Redesigning a minibinder against a BrnT family toxin

We start with a 90-residue minibinder that lays one helix and an acidic loop against a bacterial BrnT family toxin, with another helix supporting them from the side.

Here is the target: MDMDFEWDDAKAASNLRKHGVTFEDAAHVFLDGGRVDMVDDRENYGEVRWLTLGWAGPVLLVVAYTLRGADADIIRIISARKANASERAYYRENEA

And here is the starting binder: QKLSKKEISEFKFMVNIYRSDDGDDEDDIDGDDENEVDPETLEEAEEIFQGLRGVRSREDAEALAERLSSLLGIRLRMMKNAVLRLHAAQ

Predicted complex (target, then binder):
């Protein structure tokens, strides 16, 4: 099944400047079957937002996203950054 | 019922993200290793969170969220949002 992605281009550019991660690369985390997903309850966003911790190739990332489309089959990427040391440890605990 | 390894990892991931959030940009994800919770405090928090499965009332769920907020240094509003969502899902 092919996954469809979207994002705001201006936000992708600012995320690249701040965090050094392209949203094209961030999309690869969704191929990681071992990724850790959770609902993002930090704010009342008016939509359900998610956080995922997963591998994009050789780099472990944290990605914020929401689901769009009538069948919730479009992933809208909102923000992405490299995982920190604590998050890397949490990912390894999930594997064990 | 005990939390699975996956649920524990999700909880720890949540704690890390929520503690680091400064609220300046709601679309952004802050991540600072300098705010790491000491292991004993995190273990206590896991035990409190485990107790959510036995909670029957919204009042008790809110009290649990208050305990976690104080223990972990997480802003109360976001801790309540998470705990009450999980409580409602049981």
């Amino acid at each position: 099944m092919d996954m469809d992605f979207e994002w705001d281009d201006a936000k992708a550019a600012s995320n690249l400047r701040k965090h050094g991660v392209t949203f094209e690369d961030a999309a690869h985390v969704f191929l990681d079957g071992g990724r850790v997903d959770m609902v993002d309850d930090r704010e009342n966003y008016g939509e359900v937002r998610w956080l995922t911790l997963g591998w994009a190739g050789p780099v472990l990332l944290v990605v914020a996203y929401t689901l769009r489309g009538a069948d919730a089959d479009i992933i809208r990427i909102i923000s992405a950054r490299k995982a920190n040391a604590s998050e890397r440890a949490y990912y390894r605990e999930n594997e064990a | 019922q005990k939390l699975s390894k996956k649920e524990i990892s999700e909880f720890k991931f949540m704690v890390n993200i929520y503690r680091s959030d400064d609220g300046d940009d709601e679309d952004d994800i802050d991540g600072d290793d300098e705010n790491e919770v000491d292991p004993e405090t995190l273990e206590e928090a896991e035990e409190i969170f485990q107790g959510l499965r036995g909670v029957r009332s919204r009042e008790d769920a809110e009290a649990l969220a208050e305990r976690l907020s104080s223990l972990l240094g997480i802003r109360l509003r976001m801790m309540k949002n998470a705990v009450l969502r999980l409580h409602a899902a049981q």

From binder helix 1, Phe13 sits among the target's Met38, Leu51, Leu53 and Val62. In the binder's loop, Asp27 and Asp28 meet positive charges, and Ile29 rests on the target's strands. Binder Tyr18 and helix 4 face the target loop carrying Asp41 and Arg42.

All the structures and outcomes here are computed, not measured. We compare each trial with the baseline, the best design so far, and substitutions always refer to the binder.

1. The likely effect of E10N with E36M is that binding gets neither stronger nor weaker. Glu10 in helix 1 rests against the target's Val36, which asparagine only grazes. In the binder's loop, Glu36 brushes the target's Ser86, and methionine finds no lasting partner. Neither glutamate seems essential here, and we keep the starting design.

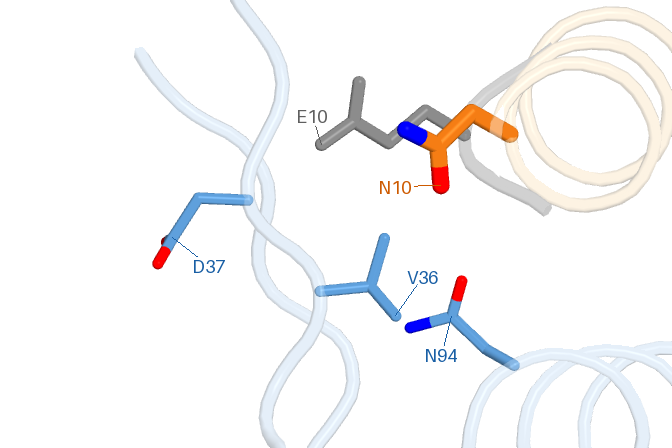
E10N is shown with the old side chain in gray, the new one in orange, and the target's Val36, Asp37 and Asn94 in blue. The close-ups each come from a single predicted structure, whose polar contacts are dashed; some don't hold up in repeat predictions, and the text doesn't count them.

2. According to the prediction, the variant with Y18F and G31A binds about as well as the baseline. Phenylalanine gives up the tyrosine's hydrogen bond to the target's Asp41 backbone but still lies against Asp41 and Arg42, suggesting that the hydroxyl is dispensable. Binder Ala31 settles against the target's Arg81. We carry neither forward.

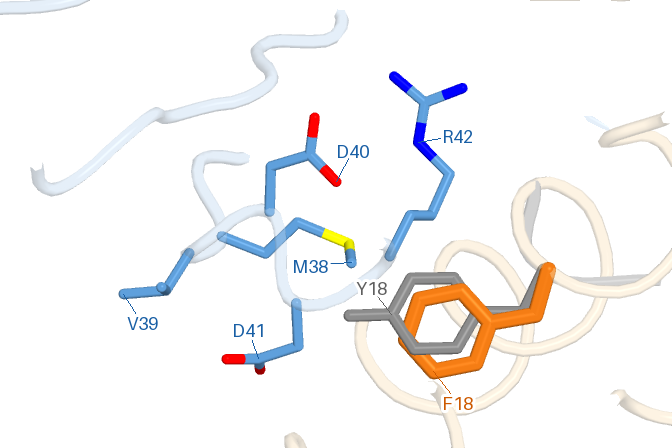
Y18F is shown with the target's Met38 through Arg42.

3. In the model, S9N with Y18D appears to compromise binding. Binder position 9 trades hydrogen bonds to the backbone of the target's Tyr90 and Asn94 for contact with its Glu93. Aspartate at 18 holds on to nothing, plausibly because it is short and shares the charge of the target's Asp41. Either loss could matter, and the baseline stays.

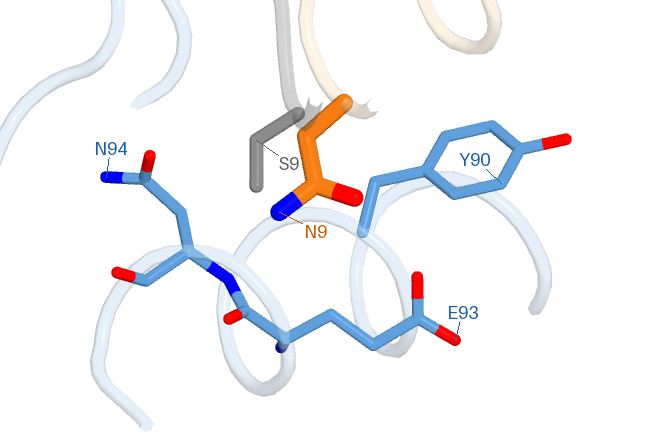
S9N is shown with the target's Tyr90, Glu93 and Asn94.

4. For S9M with F13W, predicted affinity improves over the baseline. Methionine exchanges the serine's hydrogen bonds for broader packing against the target's Val36, Tyr90 and Asn94. Tryptophan keeps the phenylalanine's partners, reaches the target's Val36 and Tyr90, and hydrogen-bonds to its Glu87, which binder Asn16 releases. Together, the larger side chains probably fill this mostly hydrophobic surface better. Both enter the baseline.

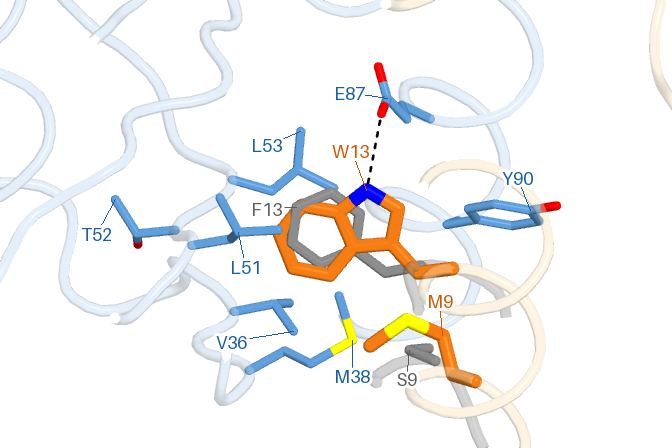
F13W and S9M are shown with target residues including Val36, Met38, Leu53, Glu87 and Tyr90.

5. According to the structural model, E10Q with D30Y increases binding to the target. Where Glu10 only skims the surface, glutamine leans on the target's Val36 and hydrogen-bonds to its Asp37 backbone. Binder Tyr30 keeps the existing backbone bond to the target's Arg81. The new contacts are at position 10, but we cannot separate the two effects. We carry both forward.

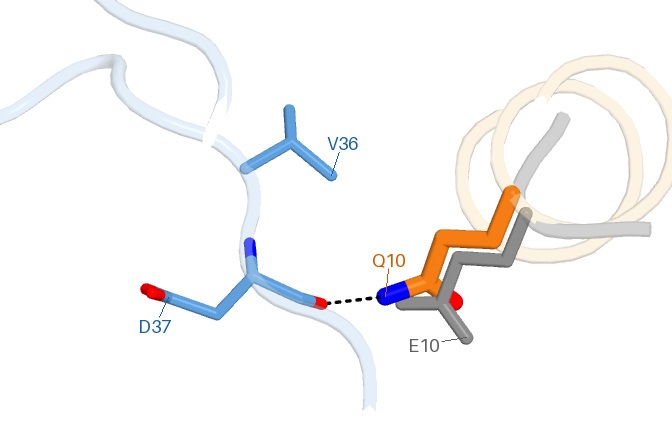
E10Q is shown with the target's Val36 and Asp37.

6. In our computational screen, D27Y with M78D is predicted to weaken binding greatly. Binder Asp27 forms a salt bridge with the target's Arg49 and a backbone hydrogen bond to its Ser79. Tyrosine loses both, touching only the target's Ile78. In helix 4, Asp78 gains a bond to the target's Glu43 backbone, though it brings acid close to acid. We keep neither.

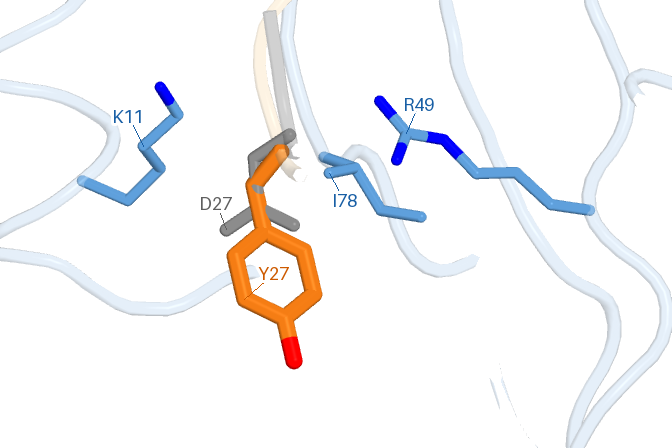
D27Y is shown with the target's Lys11, Arg49 and Ile78.

7. The likely effect of M78F with A82V is that binding gets weaker. These helix 4 positions still touch the target's Arg42 and Asp41 respectively, while binder Ile17 slips off the target's Leu51. Extra bulk may shift the fit, but the contacts offer no clear explanation. The baseline stands.

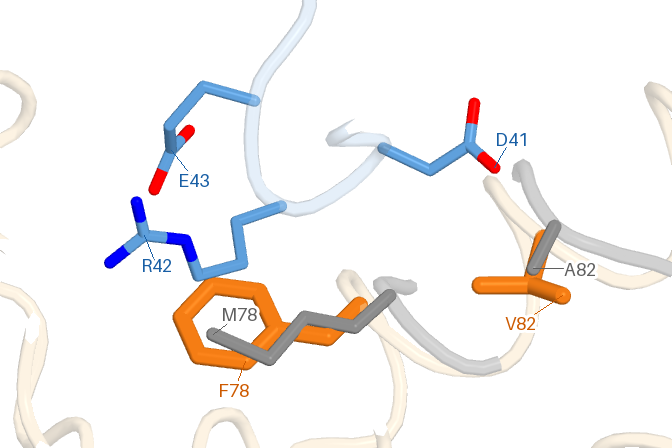
M78F and A82V are shown with the target's Asp41, Arg42 and Glu43.

8. According to the prediction, the variant with D27G and R85A binds far worse than the baseline. Binder Asp27 pairs with the target's Arg49, and binder Arg85, in helix 4, with the target's Asp41. Glycine and alanine leave only glancing contacts. A new salt bridge from binder Asp25 to the target's Lys18 apparently cannot compensate, and we drop both substitutions.

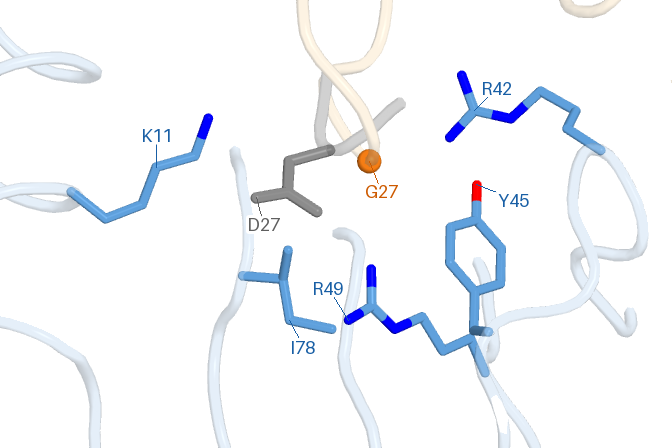
D27G is shown with the target's Lys11, Arg42, Tyr45, Arg49 and Ile78.

9. In the model, M9S with E26P appears to compromise binding. Serine cannot match the methionine's packing against the target's Val36, Tyr90 and Asn94. In the binder's loop, proline keeps the backbone hydrogen bond to the target's Tyr45 but no longer lies against that residue. Lost packing is a plausible cause, and the baseline is unchanged.

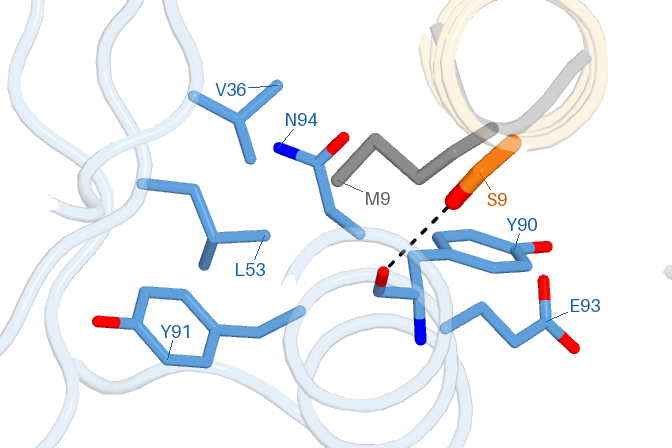
M9S is shown with target residues including Val36, Tyr90, Glu93 and Asn94.

10. For E26N with D33G, predicted affinity falls below the baseline. Asparagine removes a negative charge beside the target's Glu43, which should ease repulsion. Glycine, however, gives up the hydrogen bonds that binder Asp33 makes to the target's Ala85 and Ser86. These begin a helix, where exposed backbone amides welcome an aspartate, so that loss may dominate. Neither substitution stays.

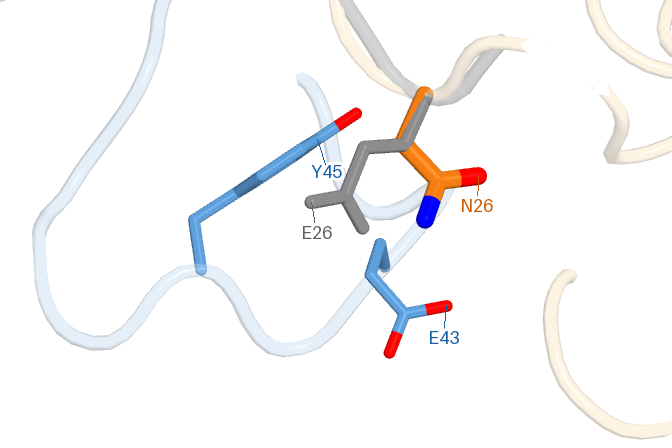
E26N is shown with the target's Glu43 and Tyr45.

11. According to the structural model, M14F with Y18I sharply decreases binding. Binder Phe14 keeps contact with the target's Met38 and adds its Asp41. Binder Ile18 loses both the packing and the hydrogen bond to Asp41, retaining only the target's Arg42. A branched side chain may be a poor replacement for a flat ring, though Phe14 could contribute too. We keep the baseline.

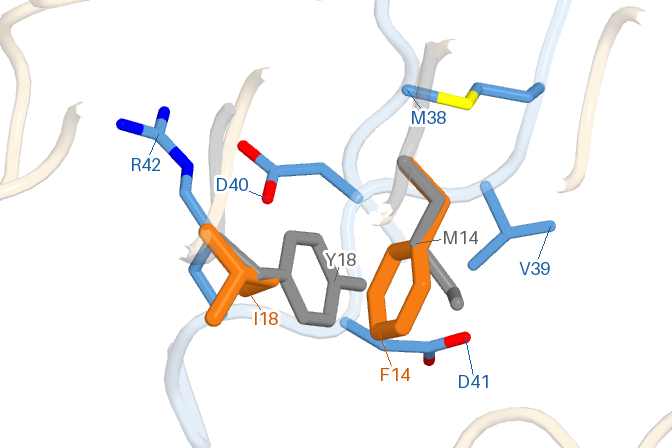
Y18I and M14F are shown with the target's Met38 through Arg42.

12. In our computational screen, Y18R with I29N is predicted to weaken binding severely. Arginine exchanges the ring's packing for a salt bridge with the target's Asp41. Binder Ile29 nestles against the target's Leu51, Val62, Val63 and Ala64, whereas asparagine offers hydrogen bonds to its Val62 backbone, Ser79 and Arg81. These polar contacts probably cannot repay the lost hydrophobic burial. Both substitutions are dropped.

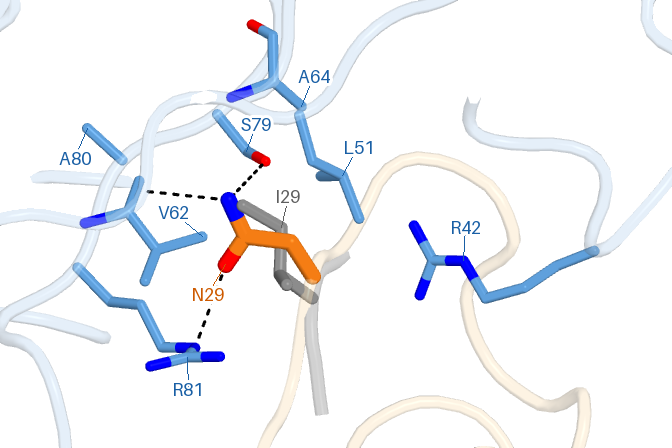
I29N is shown with target residues including Leu51, Val62, Ala64, Ser79 and Arg81.

13. In the model, K5R with D27L appears to compromise binding badly. In the baseline, binder Lys5 bonds to the target's Glu93 backbone, and Asp27 pairs with the target's Arg49. The variant cannot be placed reliably on the target, so its contacts are unknown, although leucine has no charge to sustain that pairing. The baseline stays.

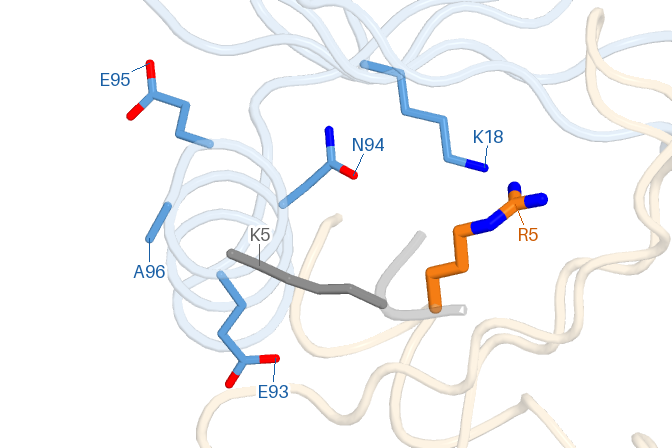
K5R is shown with the variant laid onto the earlier design's pose, alongside the target's Lys18 and Glu93 through Ala96.

14. For K12R with D27P, predicted affinity drops far below the baseline. Binder Arg12 stays against the target's Tyr90 but loses the lysine's salt bridge to its Glu93. Proline abandons the target's Lys11, Arg49, Ile78 and Ser79, touching only Tyr45. Such different replacements faring so poorly suggests that binder Asp27 matters, although each comes with another substitution. We keep neither.

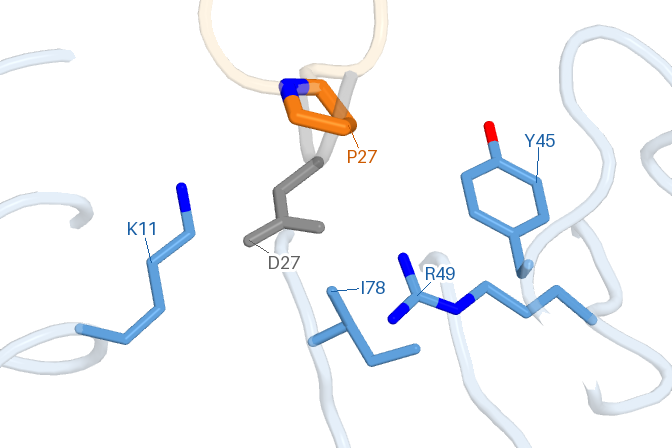
D27P is shown with the target's Lys11, Tyr45, Arg49 and Ile78.

15. According to the structural model, E26P with E46I increases binding. Proline removes the like charge near the target's Glu43, preserves the backbone bond to its Tyr45, and may stiffen the binder's loop. Position 46, in binder helix 2, has no lasting target contact before or after, but could act indirectly. Both join the baseline, and M9S now looks the likelier cause of the loss in trial 9.

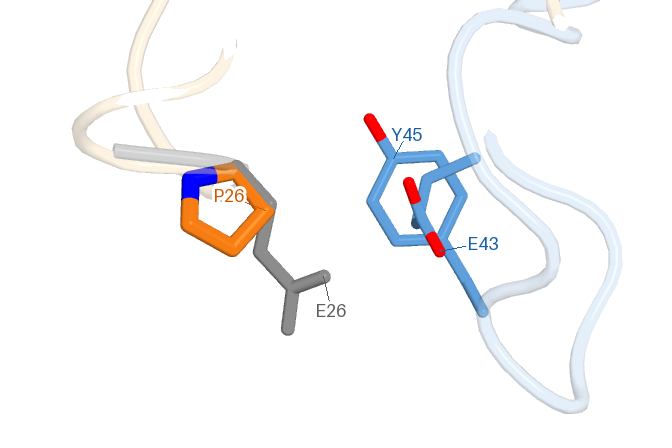
E26P is shown with the target's Glu43 and Tyr45.

16. In our computational screen, D33L with R85N is predicted to weaken binding. Leucine, whose side chain cannot hydrogen-bond, loses the aspartate's hold on the target's Asn84, Ala85 and Ser86. At binder position 85, asparagine reduces the salt bridge with the target's Asp41 to a hydrogen bond. Either change could be costly, and the baseline stands.

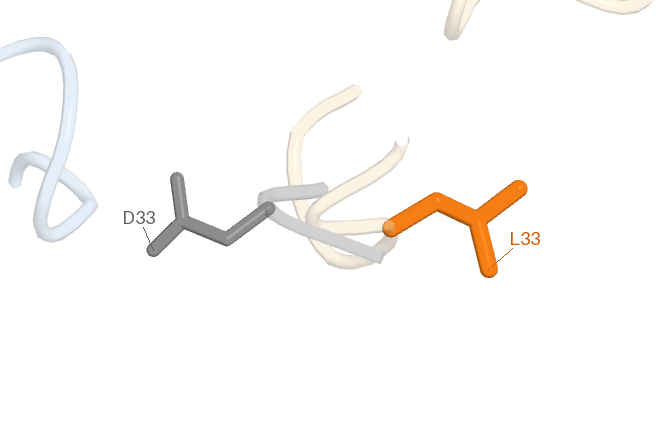
D33L is shown with the old binder laid onto the new pose and no target residue near enough to draw.

17. The likely effect of P26F with G31D is that binding gets weaker. Phenylalanine adds packing against the target's Arg42, Glu43 and Tyr45, and aspartate engages its Arg81 and Asn84, which glycine only brushes. Meanwhile, binder Asp28 and Ile29 lose contacts with the target's Ser79. Replacing a proline and a glycine may distort the loop, though the contacts do not settle this. We keep neither.

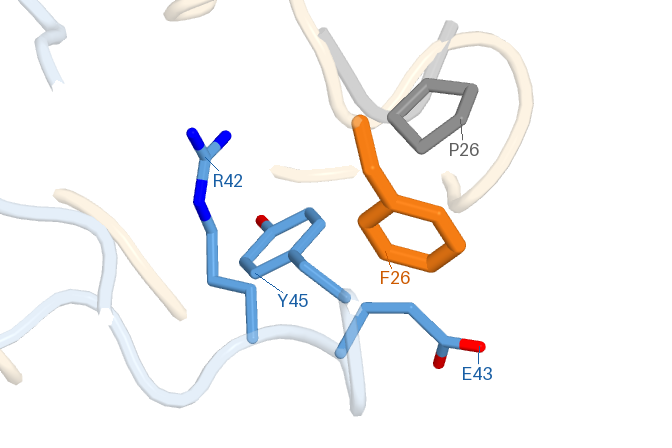
P26F is shown with the target's Arg42, Glu43 and Tyr45.

The best design overall comes from trial 15. It carries S9M, E10Q, F13W, E26P, D30Y and E46I, and is predicted to bind far better than the start, with a confidently modelled interface.

Here is its sequence: QKLSKKEIMQFKWMVNIYRSDDGDDPDDIYGDDENEVDPETLEEAIEIFQGLRGVRSREDAEALAERLSSLLGIRLRMMKNAVLRLHAAQ

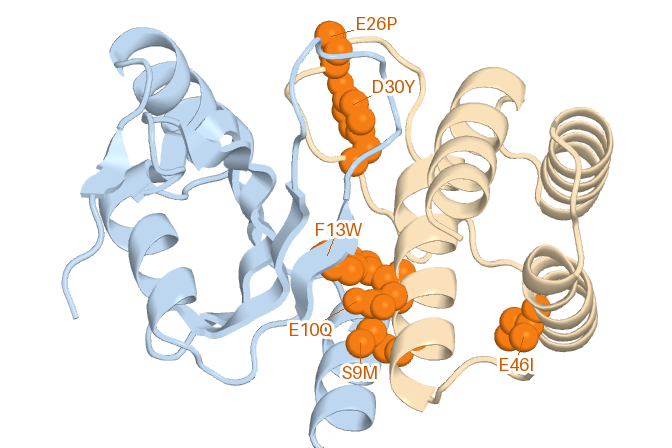
The final complex has the target in pale blue, the binder in pale orange, and the side chains that differ from the start as orange spheres.

So what does this target want? Substitutions come in pairs here, so each position's role is an inference. On binder helix 1, the predictions favor large hydrophobic side chains, Met9 and Trp13, over the surface around the target's Val36, Leu53 and Tyr90. They also favor glutamine at binder position 10 and an aromatic ring at 18, with or without its hydroxyl.

In the binder's loop, they favor Asp27 facing the target's Lys11 and Arg49, a hydrophobic Ile29 on the target's strands, and Asp33 at the start of the target helix, with proline suiting position 26. On helix 4, they favor Arg85 opposite the target's Asp41. They argue against removing those charges, making binder position 29 polar, losing the ring at 18, or enlarging 78 and 82 together, even when the replacement offers new contacts of its own.